User: How does a nanobody grip a surface where acidic side chains sit right beside greasy ones? The site spans helices and loops of an HxlR family transcriptional regulator from Bacilli, and covering its hydrocarbon risks cutting nearby charges off from water.

The target: MARHLYDQIDVSTDTIEKICPLTLAQDVIAGRWKIIILSHLHEHGVIRFNELLRMVPGVSKGILTRQLRELEEDGLVHREVYKVVPPKVEYSLTGQGKQFQPVLEAMHVWGKMILQDKQTLV

The starting nanobody: QVQLVESGGGLVQAGDSLRLSCAASGRTSSILVMGWFRQAPGKERERVASITWREGSTDYADSVKGRFTISRDNAKRTLYLQMNTLKPEDTAVYYCAALMVSNRTYWGQGTQVTVSS

Reply: A binder has to fit the nonpolar patches while giving each charge a partner or leaving it solvated. None of these binders has been made or tested, so all structures and binding effects are predictions. Numbering runs sequentially along each chain, with no antibody scheme.

User: What does E55S do?

Reply: It is expected to hurt badly. The binder's E55, in CDR2, rests against target I19 and hydrogen-bonds to the backbone of C20. With serine, no reliable binding pose emerges. The shorter side chain probably cannot reach that loop.

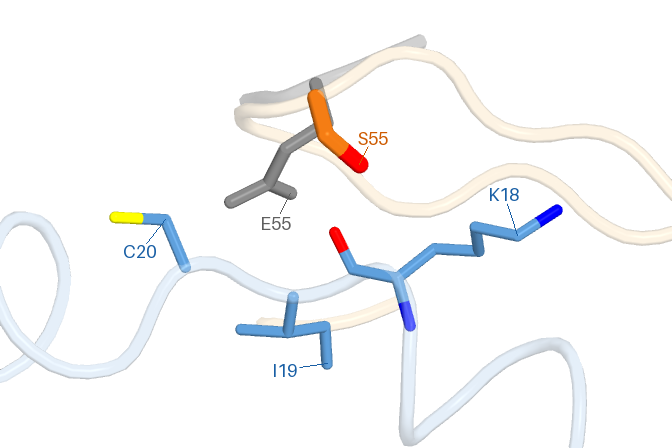
E55S laid onto the earlier design's pose, with the old side chain gray, the new one orange and target K18, I19 and C20 blue. The close-ups each come from a single predicted structure, whose polar contacts are dashed; the text counts only contacts that most of the models share.

User: And T52Q, in the same loop?

Reply: This too is expected to hurt greatly. Binder T52 lies against target I19, and the glutamine variant cannot be placed with confidence. A long polar side chain may fit poorly where compact threonine meets hydrocarbon.

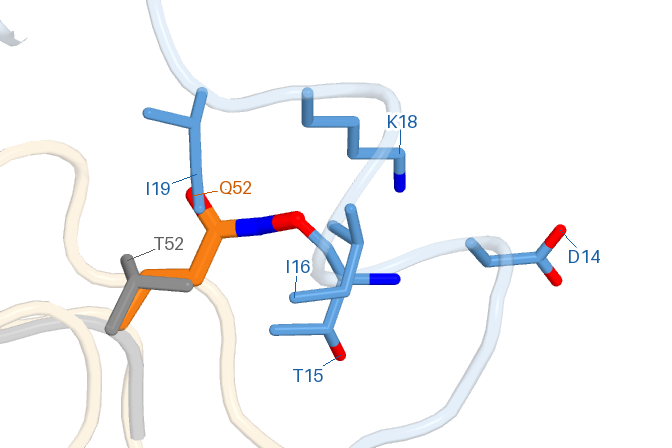
T52Q near target T15, I16, K18 and I19.

User: What about T105N in CDR3?

Reply: It is expected to make little difference, so the starting design remains the incumbent, the best so far. Threonine touches target Q8, whereas asparagine contacts I9 and hydrogen-bonds to the D7 backbone. That looks like an even trade.

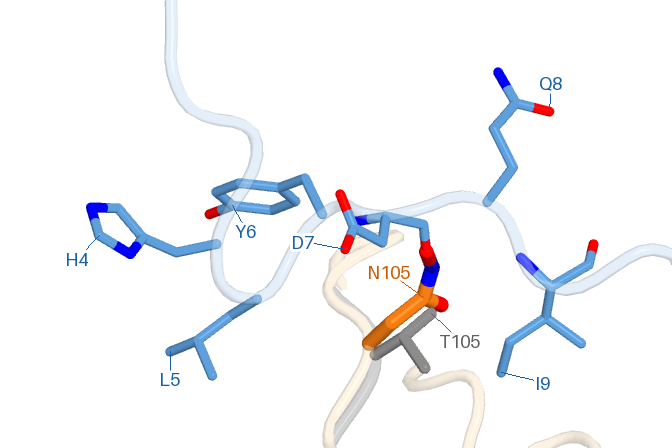
T105N beside target D7, Q8 and I9.

User: How does R27Q fare?

Reply: The change is expected to hurt severely. R27, in the binder's CDR1, forms salt bridges with target E70 and D74, despite the like charge of target K34 nearby. Glutamine leaves the pose uncertain, plausibly because a neutral amide cannot replace that charge pairing.

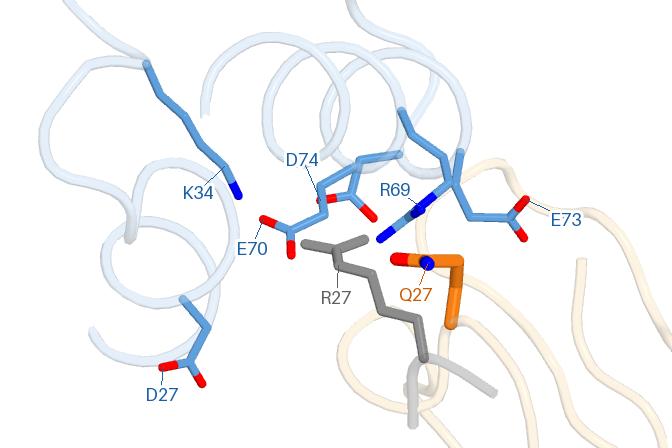
R27Q among target K34, E70, E73 and D74.

User: What happens with R27K/S102N?

Reply: Together they are expected to hurt a great deal, and no dependable complex is predicted. Lysine keeps the charge but lacks arginine's broad hydrogen-bonding group, which may be needed to span target E70 and D74. S102 in CDR3 only grazes target E73, D74 and G75, though its replacement could share the blame.

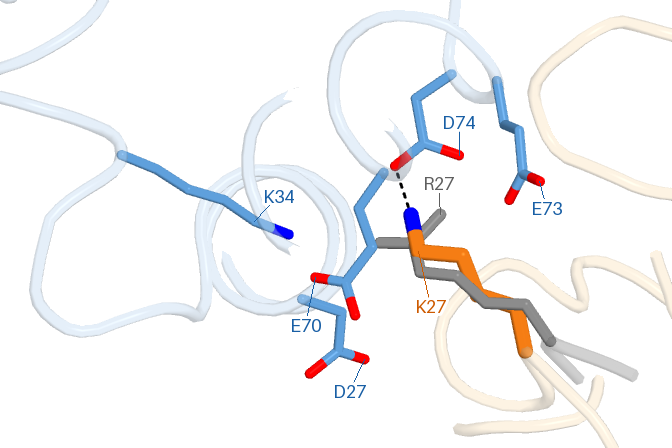
R27K with target K34, E70, E73 and D74.

User: And R54H/T105I?

Reply: This trial is expected to hurt sharply. Binder R54, in CDR2, lies against target T23 and forms a salt bridge with D27, while binder T105 meets target Q8. The variant has no trustworthy pose. Histidine, shorter and mostly neutral, probably gives up the bridge, but isoleucine's effect cannot be separated out.

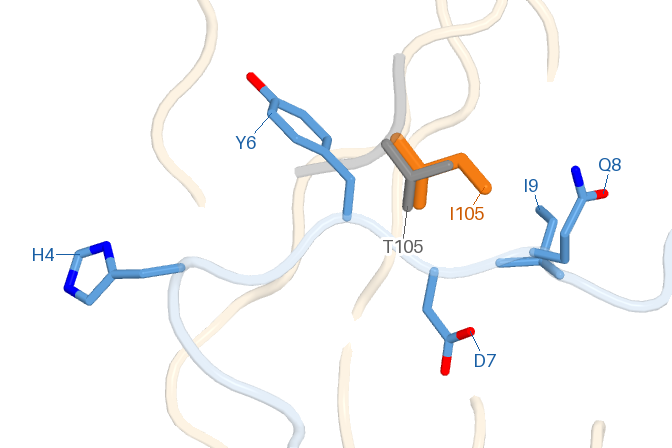
T105I beside target Y6, D7, Q8 and I9.

User: What of D59P/T105V?

Reply: The pair is expected to hurt heavily, leaving the binder's placement unresolved. D59 in CDR2 hydrogen-bonds to target S12. Proline cannot offer that side-chain bond and may distort the binder's backbone. Valine removes a hydroxyl near target Q8, and this trial alone cannot apportion the damage.

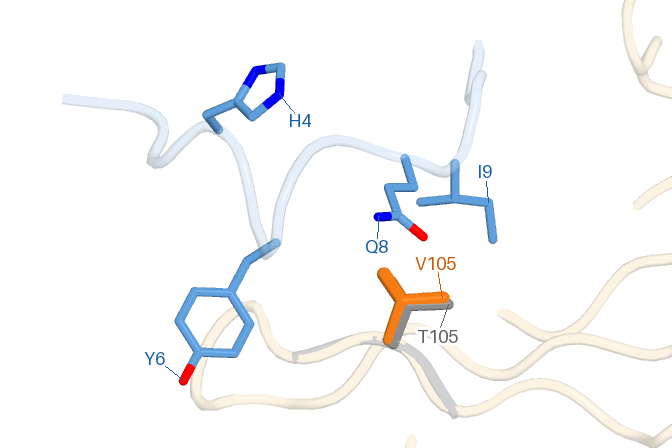
T105V near target Y6, Q8 and I9.

User: What does V101T do?

Reply: It is expected to hurt badly. V101 in CDR3 sits against target V28, and with threonine no convincing pose is found. The two side chains are nearly the same shape, so the likely cost is burying a hydroxyl against a nonpolar helix face.

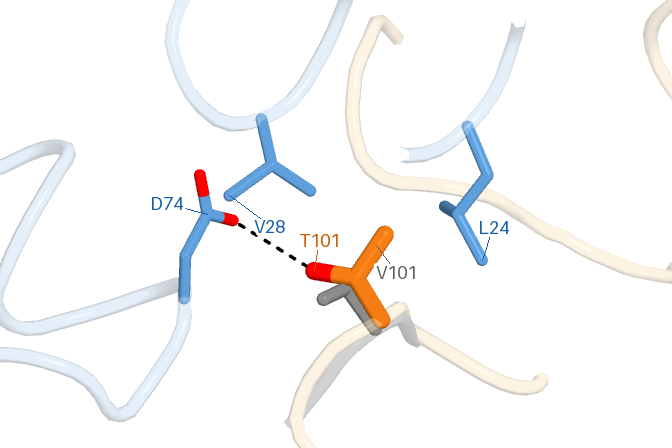
V101T with target L24, V28 and D74.

User: How about S30T/R54K?

Reply: This pair is expected to help, and it becomes the incumbent. In CDR1, S30 hardly reaches target D74, whereas T30 hydrogen-bonds to it and nestles against D27 and V28. Binder K54 keeps the salt bridge to target D27 and the contact with T23. Elsewhere, binder R27 gains a salt bridge to target E73, and binder V101 gains contact with target L24 and D74. Threonine's methyl and hydroxyl seem suited to this mixed surface, although neither change is tried alone.

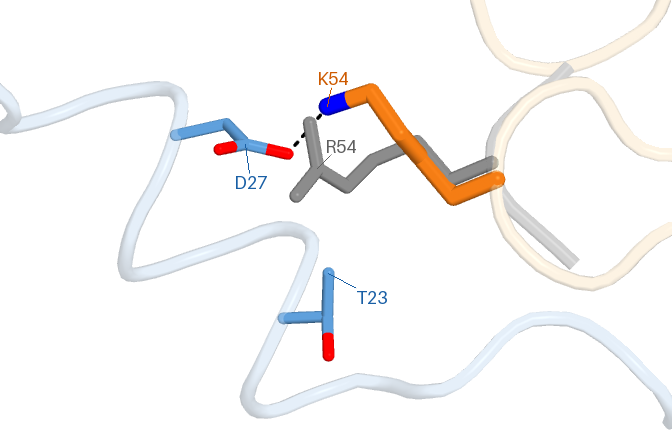
R54K beside target T23 and D27.

User: What does S29K do on that background?

Reply: It is expected to help, and is carried forward with S30T/R54K. This CDR1 position goes from skimming target D27 to lying against it. A positive charge near that acid may be favorable, though no salt bridge is modelled. The gain comes despite binder R27 losing its bridge to target E73, and binder K54 its contact with target T23.

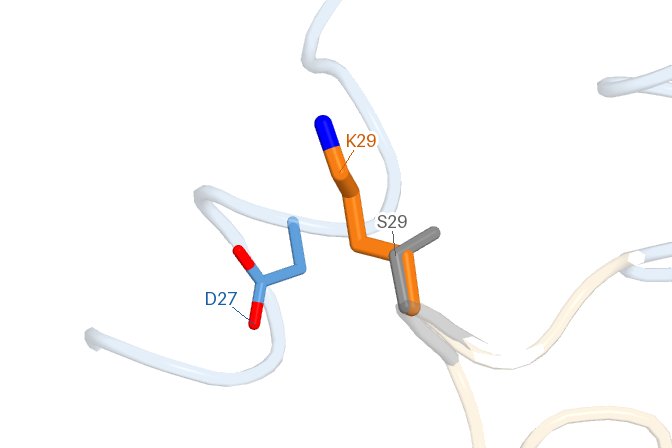
S29K next to target D27.

User: And S102H/T105H in CDR3?

Reply: These changes are expected to hurt, so the incumbent stands. There, binder S102 touches target D74 and binder T105 touches target I9. H102 adds contact with target G75 and hydrogen bonds to Q96 and the D74 backbone, while H105 reaches both Q8 and I9. The added contacts do not explain the decline.

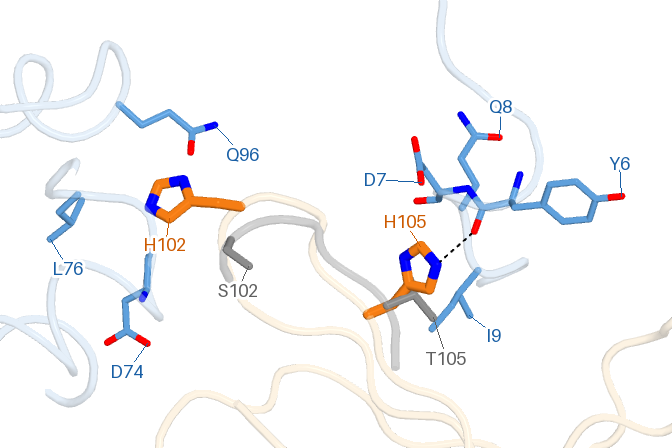
S102H/T105H with target Q8, I9, D74 and Q96.

User: What about K29Y?

Reply: Tyrosine here is expected to hurt greatly. It still lies against target D27, but binder T30 loses contact with target V28, and binder T52 with target T15. The missing charge may matter, or the bulky ring may shift how the loops sit.

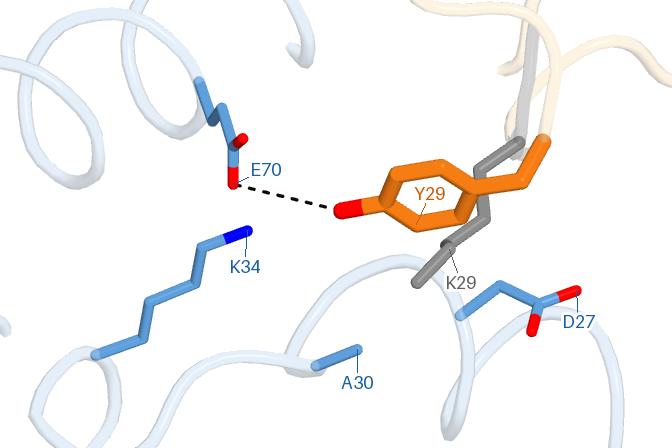
K29Y near target D27, A30, K34 and E70.

User: How does L32M/T105V turn out?

Reply: It is expected to help, and both changes join the incumbent. M32 in CDR1 covers target I19 and L24, as leucine does, while binder V105 keeps target I9 and adds Q8. The binder's framework residues F37 and R47 gain contact with target D10, and its K54 regains target T23. Flexible methionine and nonpolar valine may let the surfaces settle together, though neither earns sole credit. Valine's presence here also makes proline the likelier culprit in D59P/T105V.

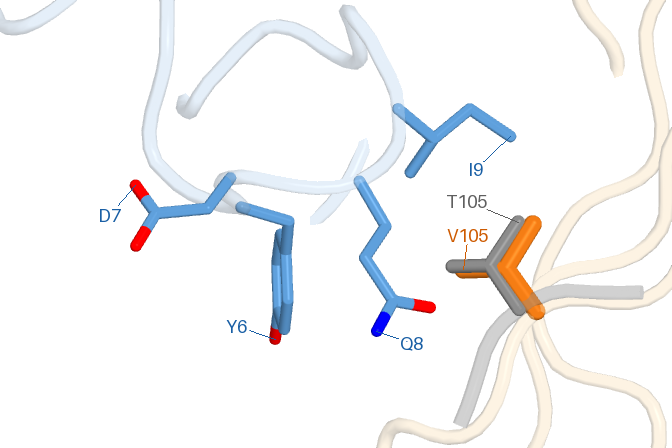
T105V alongside target Y6, D7, Q8 and I9.

User: What happens with T52A/E55N?

Reply: That combination is expected to hurt severely. Binder T52 fits against target T15 and I19, which alanine scarcely reaches. N55 hydrogen-bonds to the target's K18 backbone but gives up glutamate's contacts with I19 and C20, including the backbone bond. Binder M32 also loses target I19. The grip around that isoleucine seems to loosen, consistent with the earlier single changes at 52 and 55.

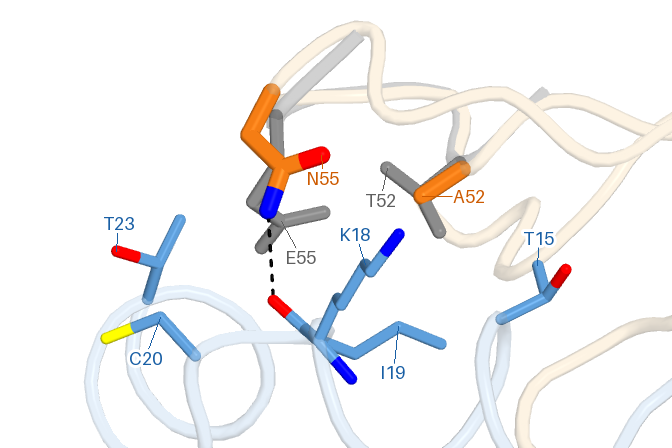
T52A/E55N with target T15, K18, I19 and C20.

User: And V33M?

Reply: It is expected to hurt, and is not kept. Either side chain at this CDR1 position contacts target V11 and T15, but with methionine the neighboring binder M32 loses target I19. The longer side chain may crowd the local packing.

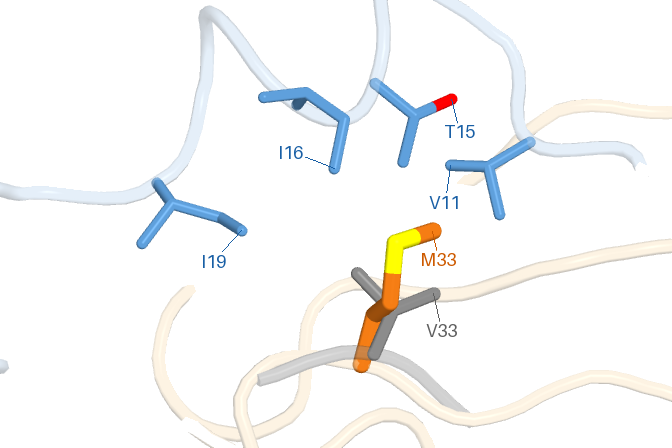
V33M among target V11, T15, I16 and I19.

User: What does R27K/T52D do?

Reply: The pair is expected to hurt a great deal, with no credible pose predicted. Lysine may again fail to reproduce arginine's bridges to target E70 and D74, while aspartate puts a charge where threonine meets target T15 and I19. Either change could be responsible.

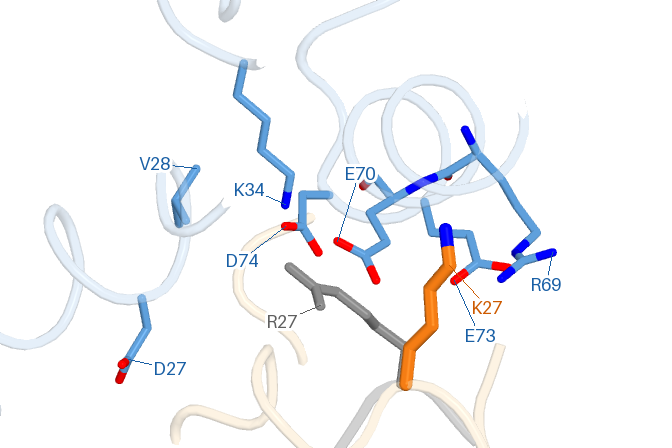
R27K laid onto the earlier design's pose, near target K34, E70, E73 and D74.

User: Which design is best overall?

Reply: The incumbent carrying S29K/S30T/L32M/R54K/T105V. Together these changes are expected to help greatly relative to the start, and the interface is predicted with confidence.

Its sequence: QVQLVESGGGLVQAGDSLRLSCAASGRTKTIMVMGWFRQAPGKERERVASITWKEGSTDYADSVKGRFTISRDNAKRTLYLQMNTLKPEDTAVYYCAALMVSNRVYWGQGTQVTVSS

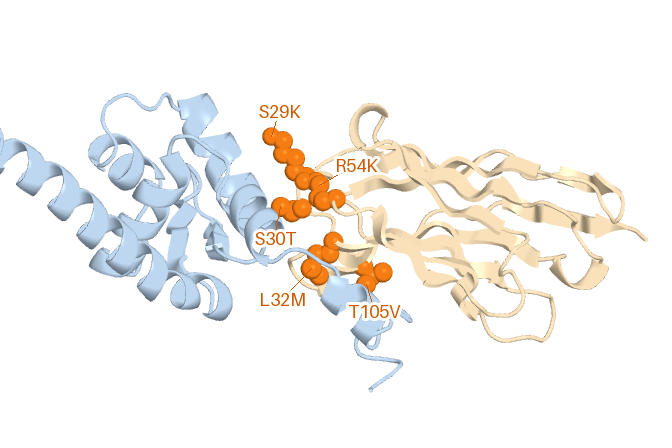
The whole final complex, with the target pale blue, the binder pale orange and the side chains that differ from the start as orange spheres.

User: So what does this target want from a binder?

Reply: The predictions favor positive side chains facing the target's acidic helices: arginine at binder position 27 for E70 and D74, and lysine or arginine at 54 for D27. Lysine is also preferred at 29, although it is not among the final model's main contacts. Threonine at 30 appears to suit the boundary between target V28 and D74.

Around target I19, they favor compact threonine at binder position 52 and glutamate at 55, long enough to reach the C20 backbone. Nonpolar binder residues supply much of the remaining fit: M32 against target I19 and L24, V33 against V11 and T15, and V101 against L24 and V28. Binder position 105 seems more tolerant, with valine meeting target Q8 and I9 in the best design.

In the binder, the predictions argue against replacing R27 or T52, shortening E55, making 101 polar, lengthening 33 or putting tyrosine at 29. Extra contacts alone are a poor guide, since the histidines at 102 and 105 add them and are still expected to hurt.